Target, FK506-binding protein 1 from leotiomyceta: MGVEKTIITQGSGPSPQVGQKVTMEYTGWLQKEDGTKGDQFDTSVGRGDFVVNIGVGQVIKGWDEGVTQMKLGEKATLHISPDYGYGPRGFPGAIPPNSTLIFDVELKKIG

Starting binder, a nanobody: QVQLVESGGGLVQPGRSLRLSCAASGYNISNKSIAWYRQAPGKQRELVASINMGGSTYYADSVKGRFTISRDNGKNTVYLQMNSLKPEDTAVYYCNVLLFNYWGQGTQVTVSS

Predicted complex (target, then binder):
Amino acid sequence: MGVEKTIITQGSGPSPQVGQKVTMEYTGWLQKEDGTKGDQFDTSVGRGDFVVNIGVGQVIKGWDEGVTQMKLGEKATLHISPDYGYGPRGFPGAIPPNSTLIFDVELKKIG
Amino acid sequence: QVQLVESGGGLVQPGRSLRLSCAASGYNISNKSIAWYRQAPGKQRELVASINMGGSTYYADSVKGRFTISRDNGKNTVYLQMNSLKPEDTAVYYCNVLLFNYWGQGTQVTVSS
Repeated sequence: MGVEKTIITQGSGPSPQVGQKVTMEYTGWLQKEDGTKGDQFDTSVGRGDFVVNIGVGQVIKGWDEGVTQMKLGEKATLHISPDYGYGPRGFPGAIPPNSTLIFDVELKKIG
Repeated sequence: QVQLVESGGGLVQPGRSLRLSCAASGYNISNKSIAWYRQAPGKQRELVASINMGGSTYYADSVKGRFTISRDNGKNTVYLQMNSLKPEDTAVYYCNVLLFNYWGQGTQVTVSS
């Protein structure tokens, strides 16, 4: 349970501290039974980057824990268990109950 | 920073209609998954309706056939059309965007004779 991060592209800068503003590009999918990416439920691509204060509960727990481990410029995949995502309630219409989520993320800016 | 502002609530008689608005600023909500929730006094917040990035909609059983969620990407706004209102629809109504854990002030809907 929790979040697992797999690096796609190594970053070289600092990691964000708790509470810092981050600028992210991301795409999110439901994980299939075989562990691969299923239906896409969200993306920032082509819609402007996502700006949020990280580590402080402004996003799901898997992001708070996963993104604070990233370095500036890093692209990574986050596998997020349901309890670090939307749990047994889901986000009806988009994320079923007890869904594991896969996000590809890029940490584009800190501050 | 994302801000979501709910409006359009009021006091209405049973059987009447209201249209709620959720206007977003500081973030483009085009084709994002967005939901309306409501919370009556002393109760937990419950989902009412949602619209996903593909435009598919979901409704709680208690509001199916009476409520319609829609969005206007040009105005960065999501709506909840509430028809045939009943006293049990009385609550503060909130909108929320997937991924983002923000809850604003909401808009009060009161259905009473």

Residues are numbered sequentially along each chain, without an antibody numbering scheme. The target site was a hydrophobic pocket lined by Tyr26, Phe50, Val59, Ile60, Trp63 and Phe103, flanked by Asp42, Arg47 and the loop running from Tyr86 to Ile95. The nanobody's CDR3 reached into the pocket, CDR1 lay near target Arg47, and CDR2 met target Pro92 and Gly93.

All structures and effects on binding here were computed, so they are plausible estimates and not measurements. Each mutant was built on the baseline, the best design up to that point.

## Tyr27→Phe + Leu98→Asn

Tyr27→Phe + Leu98→Asn greatly underperformed in silico, and no reliable pose emerged. Binder Tyr27 had rested on target Phe50, and Leu98, in CDR3, on target Phe41, Asp42, Tyr86, Phe91 and Ile95. A polar amide probably suited that largely aromatic patch poorly, though the loss of the tyrosine hydroxyl may have contributed.

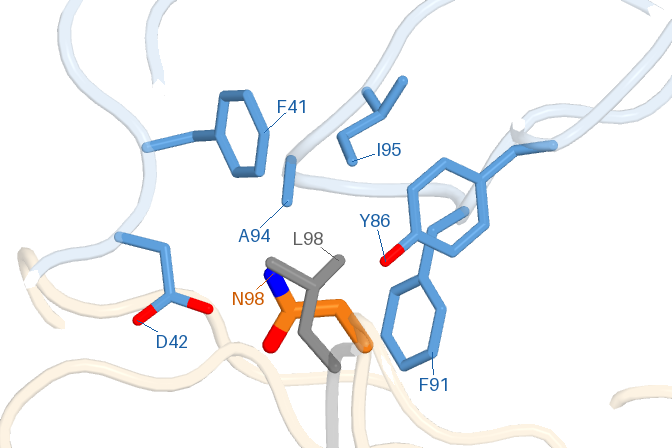
Leu98→Asn is shown near target Phe41, Tyr86 and Phe91, with the old side chain gray, the new one orange and target residues blue. Each close-up shows one of several predicted models, with close polar atoms joined by dashes; the text goes by what most predictions agree on, which may be fewer bonds.

## Ile34→Val + Leu98→Phe

With Ile34→Val + Leu98→Phe, the modelled interaction got far weaker, again without a dependable pose. Binder Ile34, in CDR1, had only grazed target Phe91. Position 98 was much more enclosed, so a rigid ring may have been too bulky there.

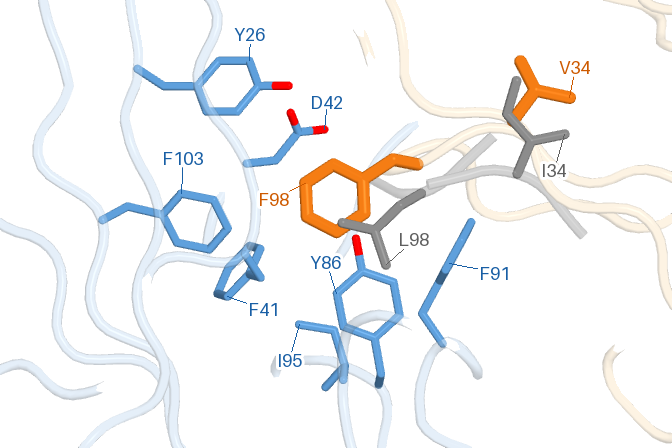
Leu98→Phe and Ile34→Val are shown with target Phe41, Tyr86 and Phe91.

## Ser33→Ala + Leu98→Val

Ser33→Ala + Leu98→Val outperformed the baseline in silico, and both mutations were carried forward. Binder Ala33 lay against target Phe91 as serine had, while Val98 kept leucine's partners except target Ile95. In CDR1, Asn28 gained a backbone hydrogen bond to target Arg47. Compact nonpolar groups plausibly suited the surface around Phe91, but neither mutation could be credited alone.

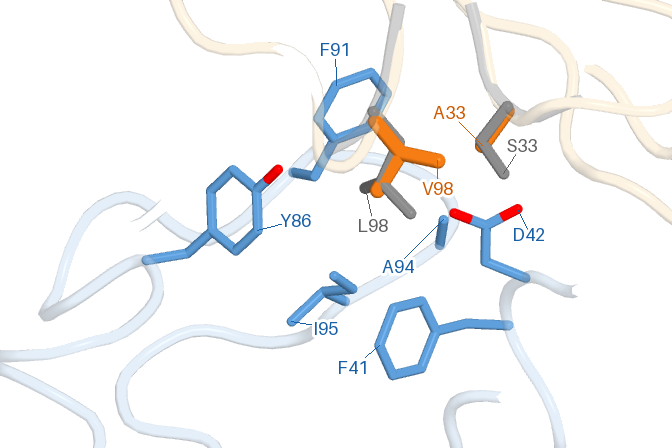
Leu98→Val and Ser33→Ala are shown with target Phe41, Phe91 and Ile95.

## Val98→Gly + Leu99→Ile

Val98→Gly + Leu99→Ile was far inferior by the score and could not be placed with confidence. Binder Leu99 had filled the pocket, touching target Tyr26, Phe50, Val59, Ile60, Trp63 and Phe103. Glycine removed the neighboring side chain while isoleucine moved a branch closer to the backbone, and either could have unseated CDR3.

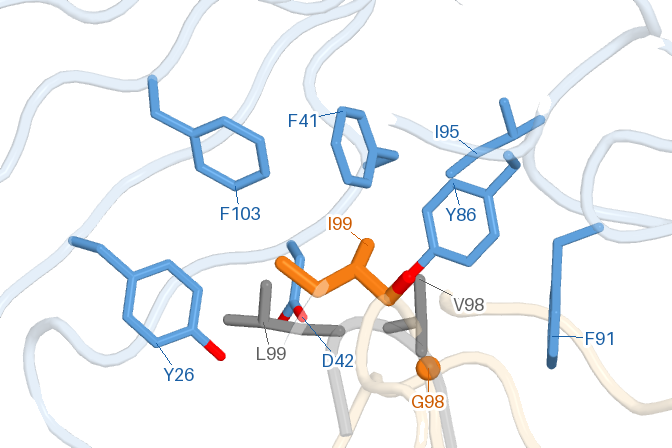
Leu99→Ile and Val98→Gly are shown with target Tyr26, Tyr86 and Phe103.

## Ser30→Leu

Ser30→Leu left the modelled interaction about the same and was not kept. This CDR1 position still hydrogen-bonded to target Arg47 through its backbone, although it stopped packing against it. A backbone bond can survive a side-chain swap, which may explain the tolerance.

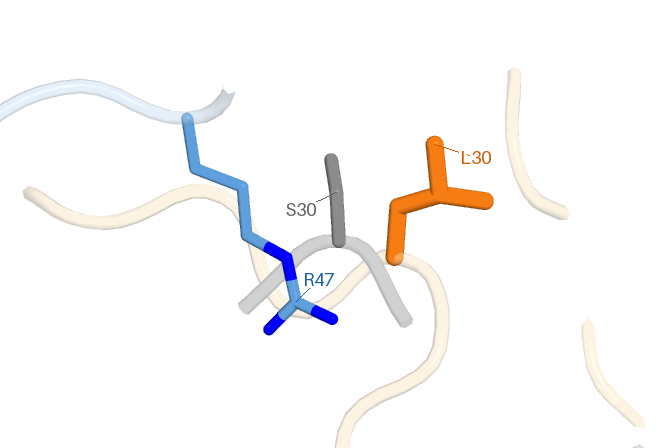
Ser30→Leu is shown beside target Arg47.

## Leu99→Phe + Tyr102→Leu

Leu99→Phe + Tyr102→Leu was expected to hurt binding badly. Binder Phe99 reached the same pocket residues and even added a backbone bond to target Ile60, while position 102 merely brushed target Gln58 before and after. CDR1, however, lost several contacts with target Arg47, suggesting that the larger ring may have shifted the nanobody.

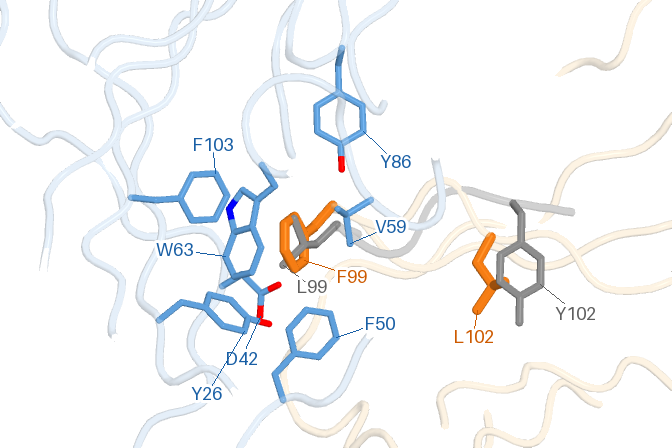
Leu99→Phe and Tyr102→Leu are shown with target Tyr26, Phe50 and Trp63.

## Asn101→Ser

The modelled interaction got stronger with Asn101→Ser, which joined the baseline. This CDR3 residue kept its backbone pairing with target Gln58, stopped packing against that residue, and gained hydrogen bonds to the backbone of target Val59 and Ile60. The short side chain apparently placed its hydroxyl where the longer amide had not fitted as well.

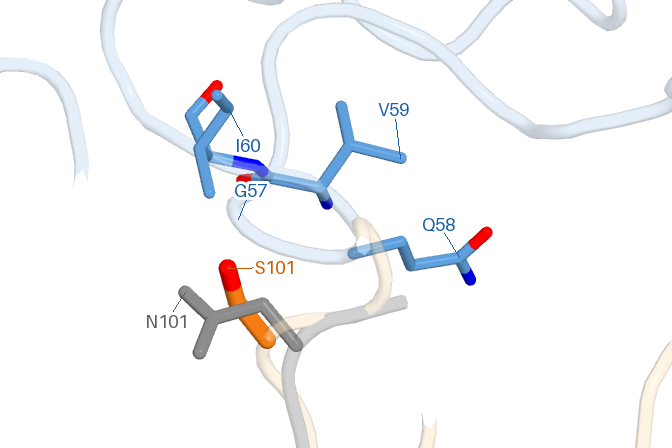
Asn101→Ser is shown with target Gln58, Val59 and Ile60.

## Ser50→Ile

Ser50→Ile underperformed by a wide margin in silico, leaving no trustworthy pose. Binder Ser50, in CDR2, had hydrogen-bonded to the backbone of target Pro92. An isoleucine side chain cannot make that bond, and its bulk probably crowded the target loop.

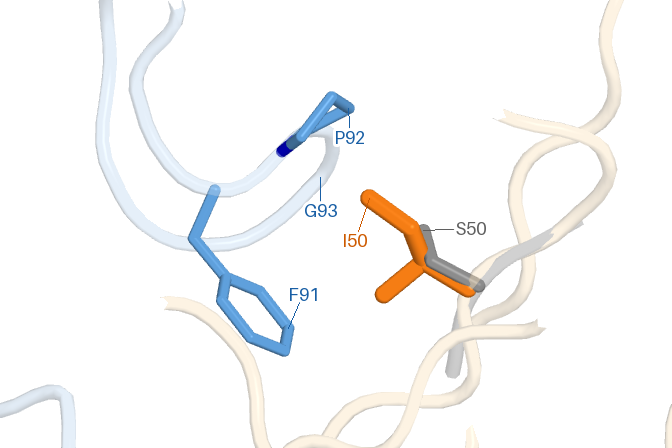
Ser50→Ile, laid onto the earlier design's pose, is shown with target Phe91, Pro92 and Gly93.

## Ile34→Val + Gly54→Lys

Ile34→Val + Gly54→Lys was superior by the score and became the baseline. Binder Val34 still only skimmed target Phe91, and position 54, in CDR2, made no consistent target contact with either residue. Elsewhere, binder Tyr27 settled against target Arg47, and Lys32 lost packing with target Asp42. These contacts did not clearly explain the gain. Since Val34 was acceptable here, Phe98 became the likelier cause of the earlier pair's loss.

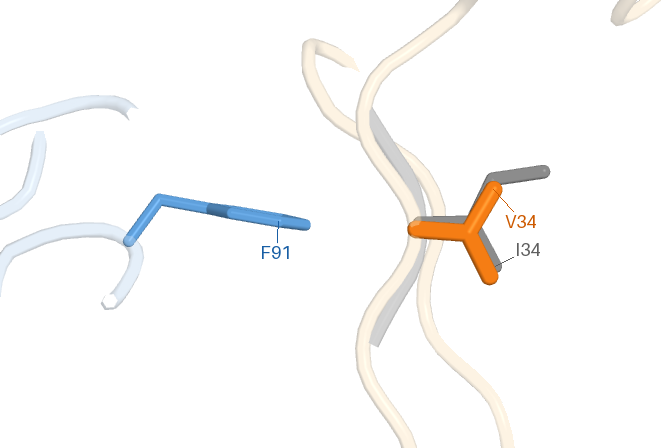
Ile34→Val is shown near target Phe91.

## Leu99→Ile + Phe100→Leu

Leu99→Ile + Phe100→Leu made the modelled interaction much weaker. Binder Ile99 kept its backbone bonds but no longer packed against target Tyr26 and Val59. Leu100 touched target Phe50 as phenylalanine had, though without an aromatic ring, and binder Tyr27 let go of target Arg47. Poorer pocket filling was a plausible cause, alongside the lost ring.

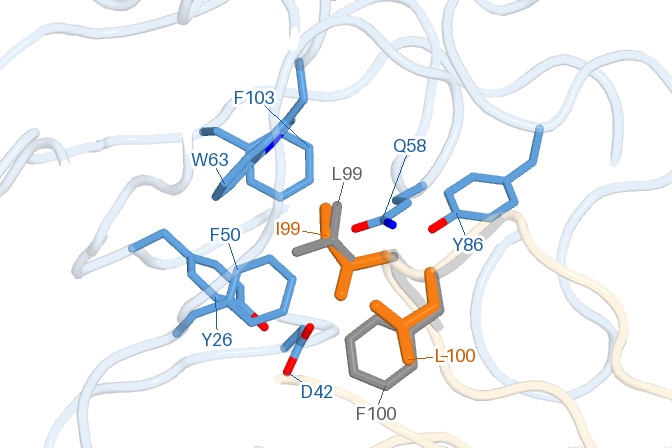
Leu99→Ile and Phe100→Leu are shown with target Tyr26, Phe50 and Trp63.

## Tyr58→Leu + Leu99→Ile

Tyr58→Leu + Leu99→Ile underperformed the baseline in silico. In CDR2, Leu58 preserved the contact with target Pro92. Binder Ile99 lost target Tyr26, Val59 and Ile60, including the backbone bond to Ile60. Despite its identical mass, isoleucine again seemed to fit the pocket less well than leucine, although it was never tested alone.

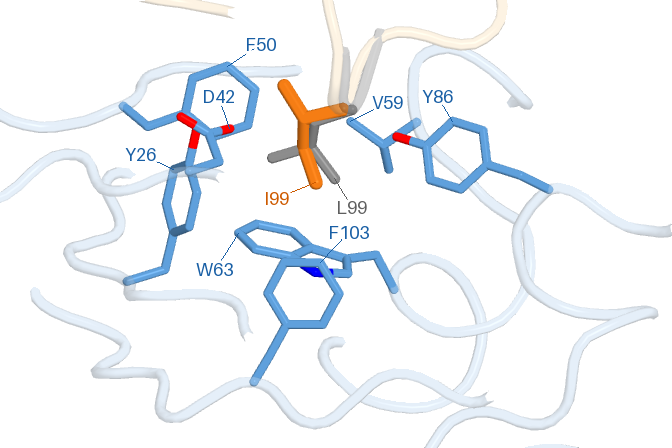
Leu99→Ile is shown with target Tyr26, Val59 and Trp63.

## Tyr58→Gly + Tyr102→Asn

Tyr58→Gly + Tyr102→Asn was expected to hurt binding. Glycine gave up the binder's tyrosine contact with target Pro92, and CDR1 lost contacts with target Arg47. New packing by binder Ser50 on Pro92, and by Asn102 on target Gln58, apparently did not compensate.

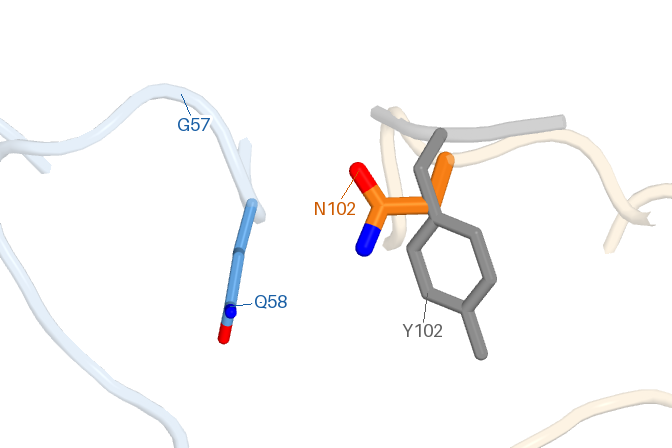
Tyr102→Asn is shown with target Gly57 and Gln58.

## Leu99→Phe

On its own, Leu99→Phe was far inferior by the score. The ring touched the same pocket residues but lost the backbone bond to target Ile60, and binder Tyr27 and Asn28 lost contact with target Arg47. Both Phe99 mutants thus disturbed CDR1, suggesting that the pocket accepted the ring only at the expense of the surrounding fit.

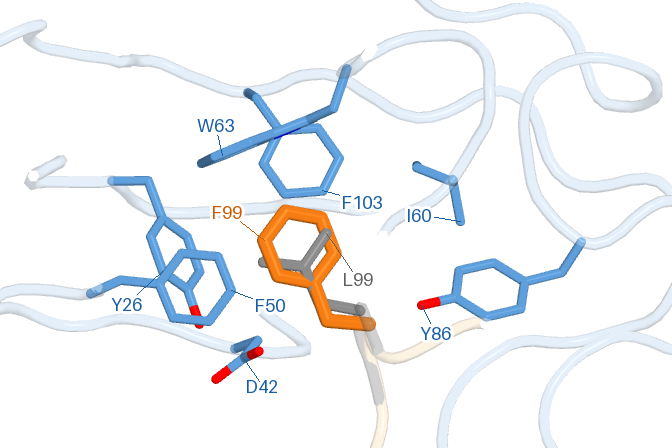
Leu99→Phe is shown with target Tyr26, Ile60 and Trp63.

## Ile29→Gly + Ala33→Val

For Ile29→Gly + Ala33→Val, the modelled interaction got far weaker. Binder Val33 added target Ala94 to its Phe91 contact, and Gly29 lost a faint touch on target Arg47. Binder Tyr27 left both target Arg47 and Phe50. Glycine may have loosened CDR1, or valine may have pushed it aside.

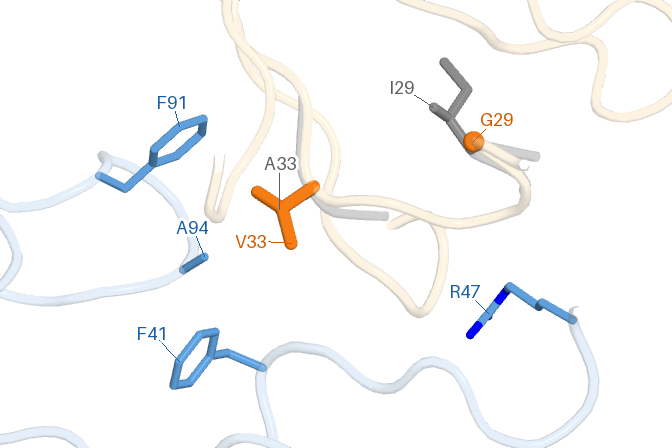
Ala33→Val and Ile29→Gly are shown with target Arg47, Phe91 and Ala94.

## Val98→Ala + Ser101→Arg

Val98→Ala + Ser101→Arg greatly underperformed in silico. Of valine's target partners, binder Ala98 retained only Phe91. Arg101 lay against target Val59 and Ile60 but lacked serine's hydrogen bonds to their backbone. Both losses probably mattered, though their shares could not be separated.

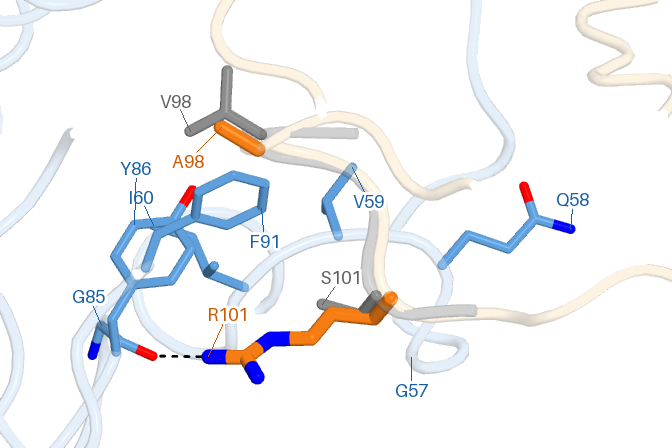
Ser101→Arg and Val98→Ala are shown with target Val59, Ile60 and Phe91.

## Ser30→Pro

Ser30→Pro was inferior by the score. The backbone bond to target Arg47 disappeared, as did the contacts of binder Tyr27 and Asn28 with that residue. Proline lacks an amide hydrogen and restricts the backbone, which may be why it disrupted a bond that leucine had preserved.

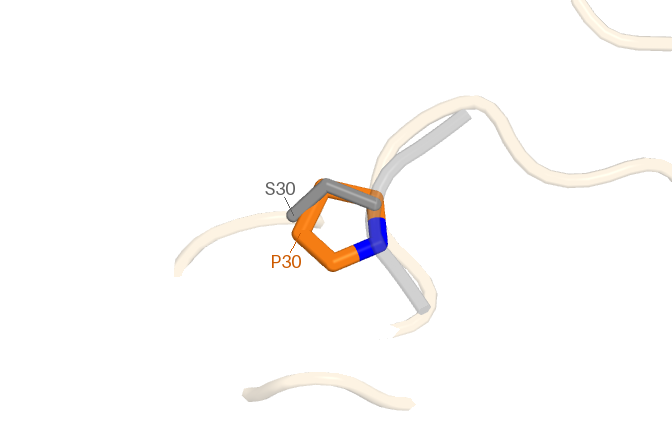
Ser30→Pro is shown with no target residue close enough to be drawn.

## What the predictions favor

The best design carried Ser33→Ala + Ile34→Val + Gly54→Lys + Leu98→Val + Asn101→Ser. It far outperformed the starting nanobody in silico, with a confidently predicted interface.

Final sequence: QVQLVESGGGLVQPGRSLRLSCAASGYNISNKAVAWYRQAPGKQRELVASINMKGSTYYADSVKGRFTISRDNGKNTVYLQMNSLKPEDTAVYYCNVVLFSYWGQGTQVTVSS

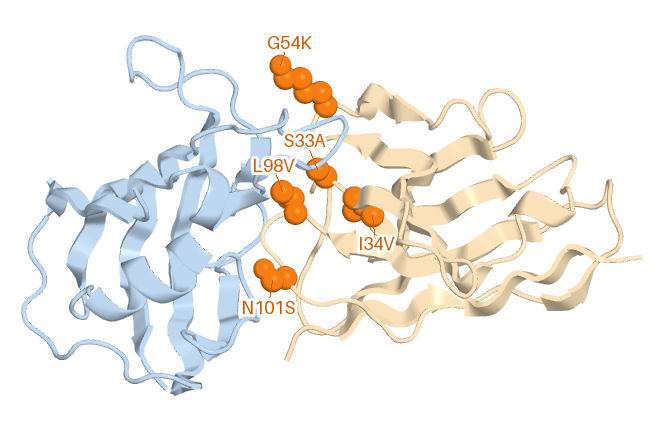
The whole final complex is shown with the target pale blue, the binder pale orange, and side chains that differ from the start as orange spheres.

The predictions favor a hydrophobic CDR3 of closely matched shape. Binder position 99 is best left as leucine, filling the pocket around target Trp63 and making backbone bonds to target Ile60 and Tyr86. Position 98 suits a medium aliphatic residue, valine or leucine, against target Phe41, Tyr86 and Phe91. Position 101 prefers serine, whose hydroxyl meets the backbone of target Val59 and Ile60.

Around the pocket, the models favor a small residue at binder position 33, Ser50 bonded to target Pro92, and a side chain at binder position 58 that covers that proline. They also favor a CDR1 that holds target Arg47 through Tyr27 and the backbone of residue 30. Binder Lys32 formed a salt bridge with target Asp42 in both the starting and final designs, but was never varied.

The clearest things to avoid, each tested alone, are Phe99, Ile50 and Pro30 in the binder. Paired mutations also argue, less firmly, against Ile99, Arg101, and polar, aromatic or very small residues at position 98.